Designing a minibinder against a DUF5655 domain-containing protein

Our target was a bacterial DUF5655 domain-containing protein, or possibly one domain of it. Its binding site combined a partly hydrophobic helical surface with strands and loops rich in lysine.

Target sequence: MEEGLLEKTGKSLKDWIEVVKKTELDKHKAIIDYLKKEHGFTHGYANFVALKTLKSDTGSMDDSTLLENQYKGKESLKPIYEKLIEGISSFGNDITKTPKKDSLSMIRKRQFALIKPATKTRIDLGLKLKGKEEEGRLGSSGPFGTMCTHRVQLTSVDEVDAEVLDWIKEAYEMAG

We began with this 63-residue, three-helix binder: NEFDRYYNEFEDLYNDFYDYYMEDYGDEEETQKFLNKWLNEYLEEYGGKFTDEEIQEMYDEFQ

Every structure and binding effect here was computed, and none was measured. Each design was made from the best one so far, which we call the parent sequence.

1. The first design combined Y7W in helix 1 with E28Q in helix 2, and the modelled interface improved greatly. Tryptophan lay against the target's R110, as tyrosine had, perhaps giving the arginine a broader aromatic face. E28 had only grazed a target loop, whereas glutamine, which can donate hydrogen bonds, bonded to that loop's backbone at G142. Either substitution could have been responsible, and both entered the parent sequence.

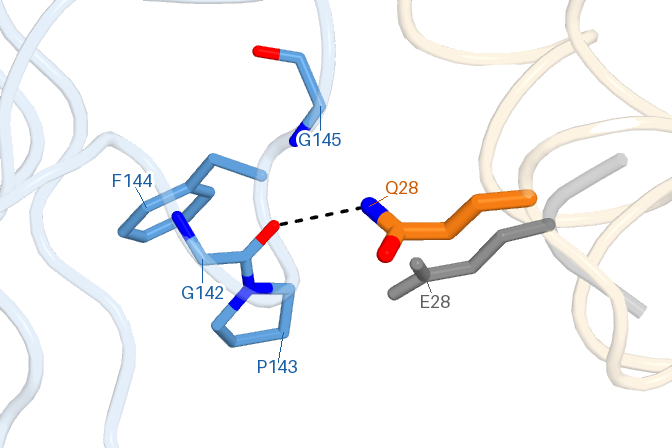
E28Q beside target residues G142 to G145, with the old side chain gray, the new one orange and the target blue. In every panel, a dashed line is a polar contact in that particular model; the text counts only contacts that most of the models share.

2. D4E with Y42V was expected to hurt. In helix 1, the longer acid lost the salt bridge from D4 to the target's R110, despite keeping its charge. In helix 2, the small valine gave up tyrosine's contact with the target's M1.

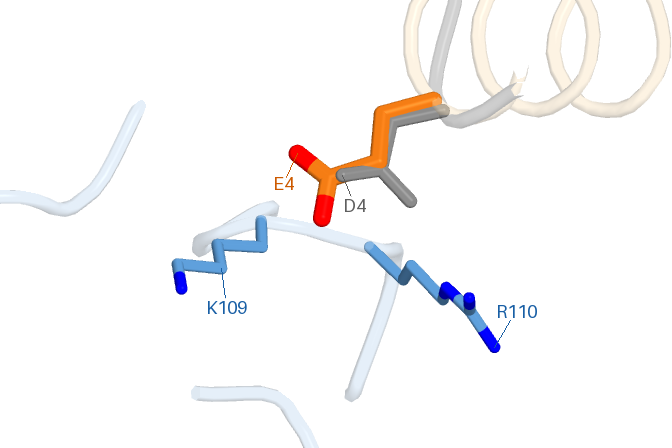
D4E near the target's K109 and R110.

3. Next came N15Q and the reversal Q28E, and predicted binding was sharply reduced. Q15 kept asparagine's contacts with the target's Q111 and M147 and added a hydrogen bond to K100, but its helix 1 neighbours E11 and Y18 lost contacts. Restoring glutamate at position 28 removed the bond to the target's G142.

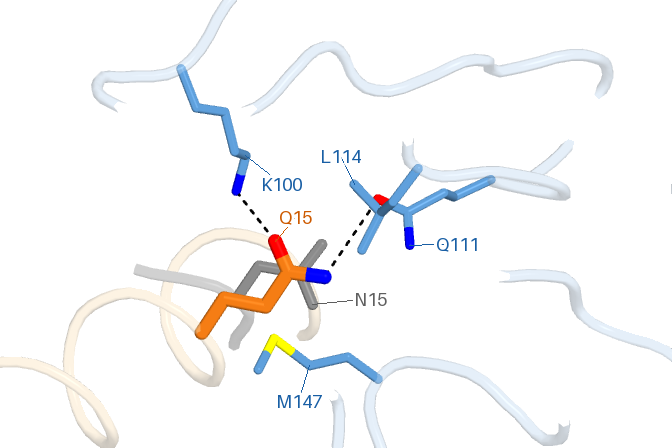
N15Q among the target's K100, Q111, L114 and M147.

4. With N15Q and D16E, the modelled interface deteriorated. E16 kept a salt bridge to the target's K55 but lost the one to K100. As in design 3, the binder's E11 lost its backbone partner, target Q111, and Y18 came off target F144. The longer side chain at position 15, common to both designs, may have unsettled its neighbours.

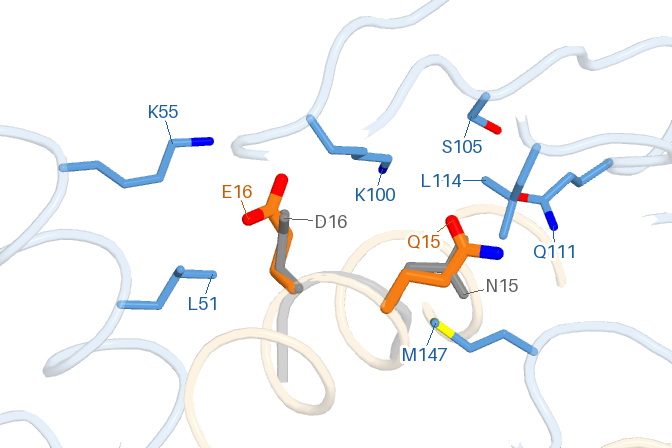
D16E and N15Q with target residues including K55, K100, Q111 and M147.

5. D12W, Y18V and E45Q together were predicted to diminish binding severely, and the binder could not be placed reliably. In the parent sequence, D12 had paired with the target's K100, Y18 had lain along the target loop from P143 to M147, and E45 had hydrogen-bonded to target Y45. Losing either charge or the large ring could have mattered.

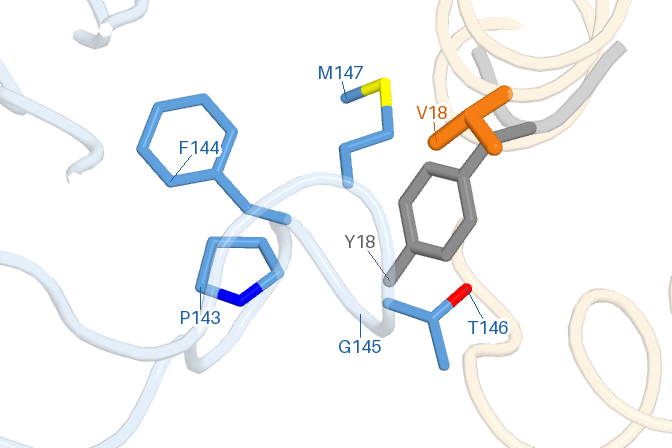
Y18V beside the target loop from P143 to M147.

6. For Y21F, Q32Y and E45R, predicted binding fell steeply. F21 only brushed the target's H28, where tyrosine had rested, and Y32 lost glutamine's hydrogen bond to target T146. R45 no longer hydrogen-bonded to the target's Y45 and brought a positive charge close to its K8, a plausible source of repulsion.

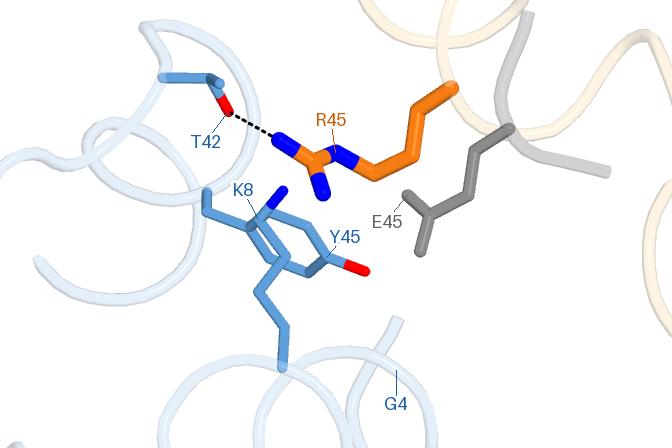
E45R near the target's G4, K8, T42 and Y45.

7. Y14F, N15D and W38F were expected to hurt badly, and no dependable pose emerged. Y14 and N15 had hydrogen-bonded to the target's T146 and Q111, respectively, while W38 had covered its M1 and G44. The substitutions removed a hydroxyl, turned an amide into an acid and shrank a ring, so we could not separate their effects.

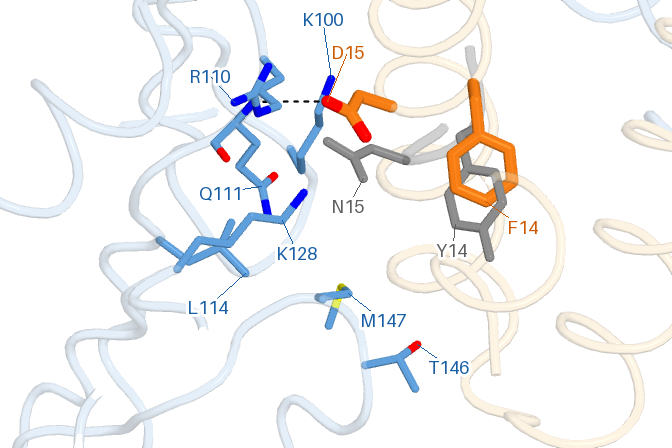
N15D and Y14F with target residues including Q111, T146 and M147.

8. Pairing E11Q with Y42W reduced predicted binding. Neutral Q11 traded a salt bridge with the target's K128 for a hydrogen bond and lost the bond to its Q111 backbone. W42, like valine earlier, lost hold of target M1, suggesting that bulk alone could not replace tyrosine.

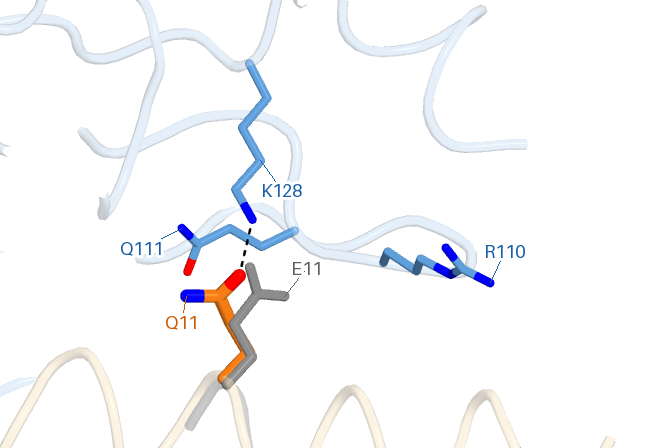
E11Q beside the target's R110, Q111 and K128.

9. N8D and Y20L, both in helix 1, were predicted to diminish binding greatly, leaving the binder's placement uncertain. N8 had bonded to the backbone of target K109, and Y20 had nestled among the target's H28, L51, L54 and K101. Aspartate lacks the amide's donor group, and leucine may have filled less of that hollow.

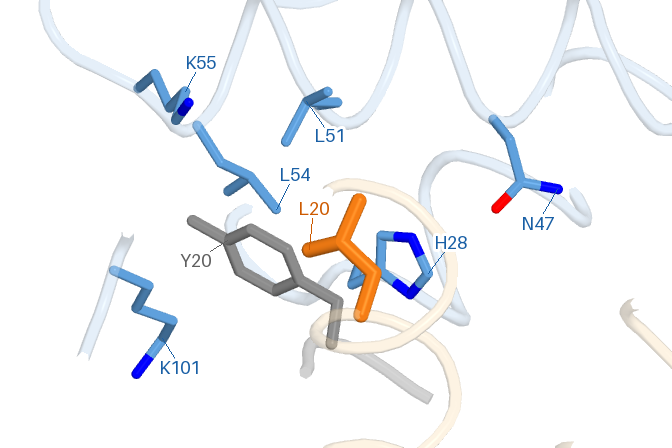
Y20L laid onto the parent's pose, near target residues including H28, L51, L54 and K101.

10. With Y18F, E41I and E61D, predicted binding was much reduced, and there was no trustworthy pose to inspect. Y18 had hydrogen-bonded to the target backbone at P143 and G145, and E41 at H43 and G44, which nonpolar side chains cannot do. In helix 3, the shorter D61 may have struggled to reach E61's partner, target K128.

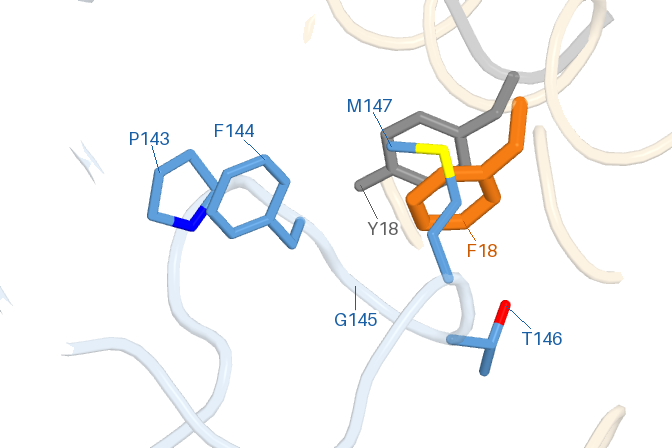
Y18F laid onto the parent's pose, beside target residues P143 to M147.

11. D12N with F62G was expected to hurt considerably, and the binding mode was unresolved. Asparagine removed the charge that had paired with the target's K100. F62 had scarcely touched the target, but a flexible glycine there might have weakened the binder's own fold.

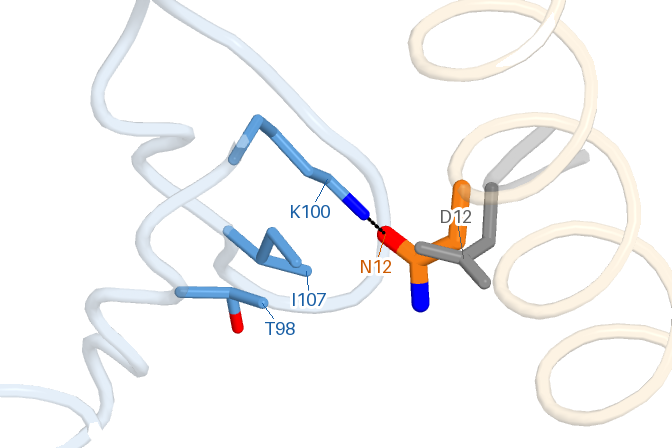
D12N near the target's T98, K100 and I107.

12. Predicted binding dropped sharply with N15D, D24A and Q28P. The model settled on no convincing arrangement. The original residues had hydrogen-bonded to the target's Q111, K29 and G142, respectively, so three polar links were at risk, and proline may also have distorted helix 2.

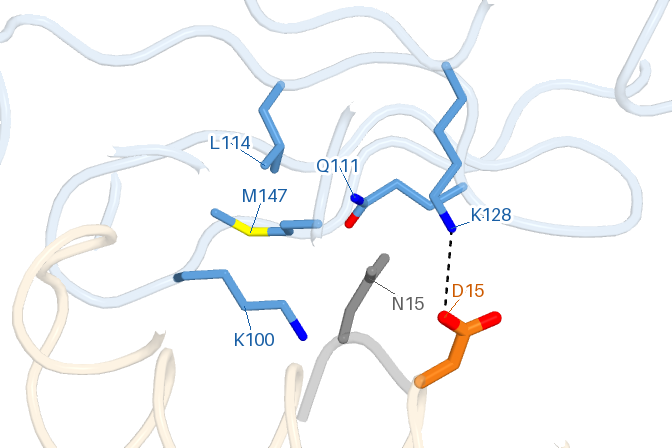
N15D with target residues including K100, Q111 and M147.

13. D19E with K37E was predicted to boost binding. In helix 1, D19 had merely sat near the like-charged target D102. Glutamate still faced that charge, but hydrogen-bonded to the target's S103 and the backbone of K101 and D102, presumably through its extra reach. In helix 2, E37 removed a positive charge near the target's K36 and bonded to its H43. Both substitutions were carried forward.

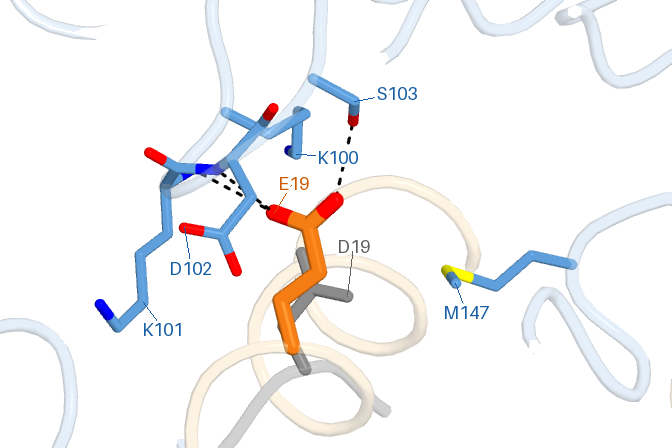
D19E beside target residues K100 to S103 and M147.

14. With D16E, Y21E and F34Y, the modelled interface improved. E16 kept its salt bridge to the target's K55 and exchanged the one to K100 for packing and a bond to the K101 backbone. Position 21 moved from resting on the target's H28 and K29 to hydrogen-bonding with its H43 and N47, while Y34 stayed against H43 but left I32. All three joined the parent sequence. D16E had also appeared in design 4, so its own contribution remained unclear.

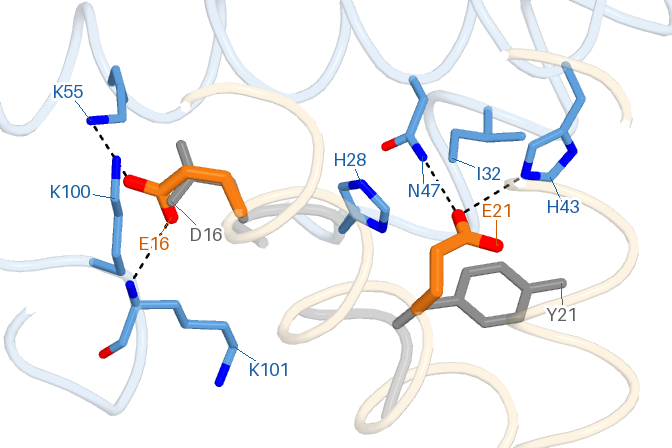
D16E and Y21E with target residues including H43, N47, K55 and K101.

15. R5Y, D12S and N40D left predicted binding essentially unchanged, and the parent sequence stayed. Binder positions 5 and 40 made no lasting target contact before or after. Serine replaced the salt bridge to target K100 with a hydrogen bond, which may have been an adequate exchange.

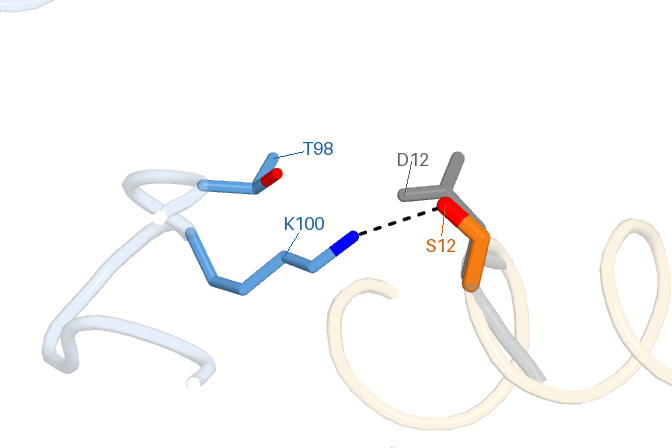
D12S near the target's T98 and K100.

16. Under Y20N and E21L, the modelled interface deteriorated. The small N20 still touched the target's H28 but lost L51, L54 and K101. Leucine could not make glutamate's hydrogen bonds to the target's H43 and N47. These neighbouring positions seemed to need different chemistry, a broad ring at 20 and a polar group at 21.

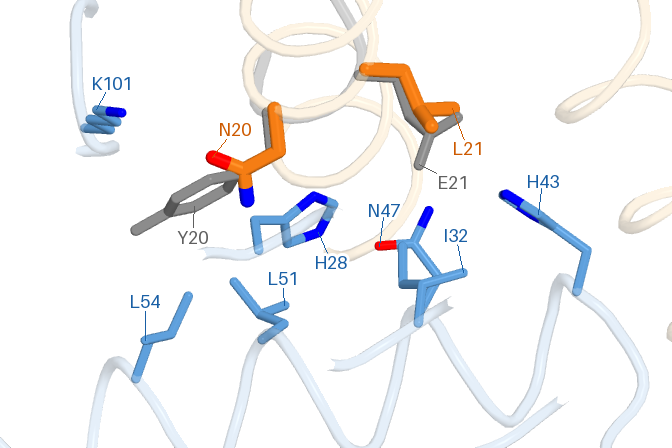
Y20N and E21L with target residues including H28, H43, N47 and L51.

17. With just R5Y and D12S, predicted binding was about the same, and neither was kept. S12 again hydrogen-bonded to target K100, and Y5 found no steady partner. Comparison with design 15 suggested that N40D had mattered little.

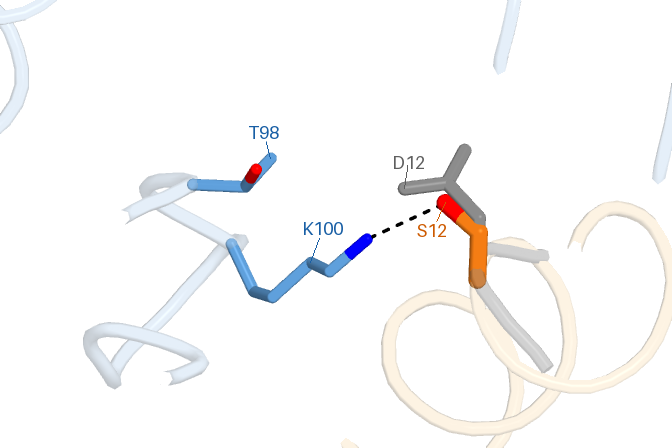
D12S with the target's T98 and K100.

18. E30I in helix 2 and D52E in helix 3 were predicted to diminish binding greatly. Neither position held onto the target before or after, so direct contacts did not explain the result. The binder's D12 and E16 lost contacts around target K100 and K101, possibly through an indirect shift.

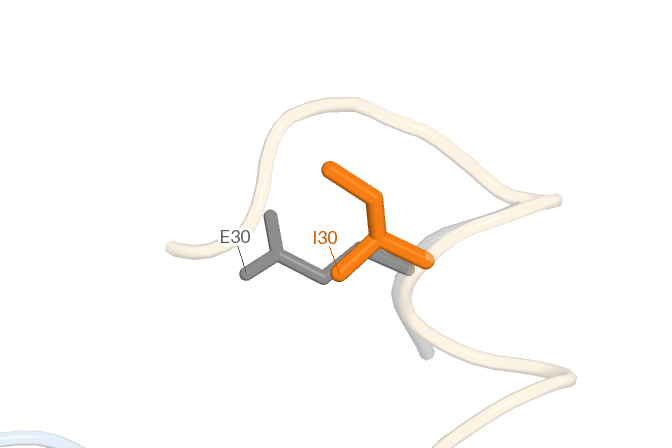
E30I, with no target residue close enough to be drawn.

Design 14 was the best overall, with predicted binding far above the starting point and a confidently modelled interface. It carried Y7W, D16E, D19E, Y21E, E28Q, F34Y and K37E.

Final sequence: NEFDRYWNEFEDLYNEFYEYEMEDYGDQEETQKYLNEWLNEYLEEYGGKFTDEEIQEMYDEFQ

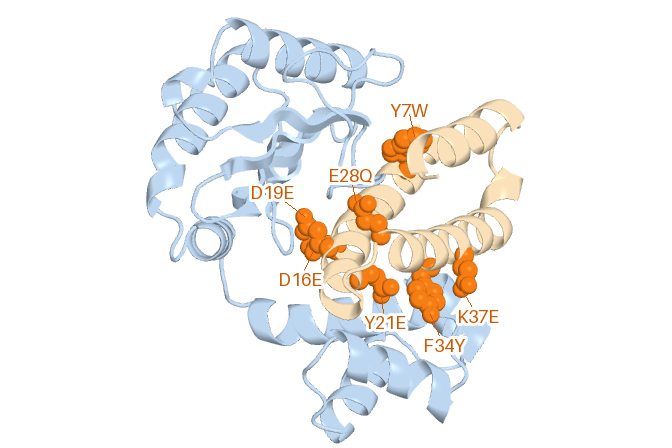
The final complex, with the target pale blue, the binder pale orange and the side chains that differ from the start as orange spheres.

So what did this target want? Because substitutions came in groups, our answers were inferences. The predictions favored an acidic, aromatic helix 1 as the main binding surface. Acids at binder positions 4, 11 and 16 met the target's R110, K128 and K55, while position 12 tolerated serine. Glutamates at 19 and 21 supplied hydrogen bonds, and W7, Y14, Y18 and Y20 supplied broad rings. The favored designs also kept asparagine at 8 and 15, glutamine at 28 and 32, and tyrosine at 42.

The predictions disfavored combinations that shrank the rings at binder positions 18 or 20, lengthened or charged position 15, stripped away hydrogen-bonding groups facing the target's loops, or placed a positive charge beside its lysines.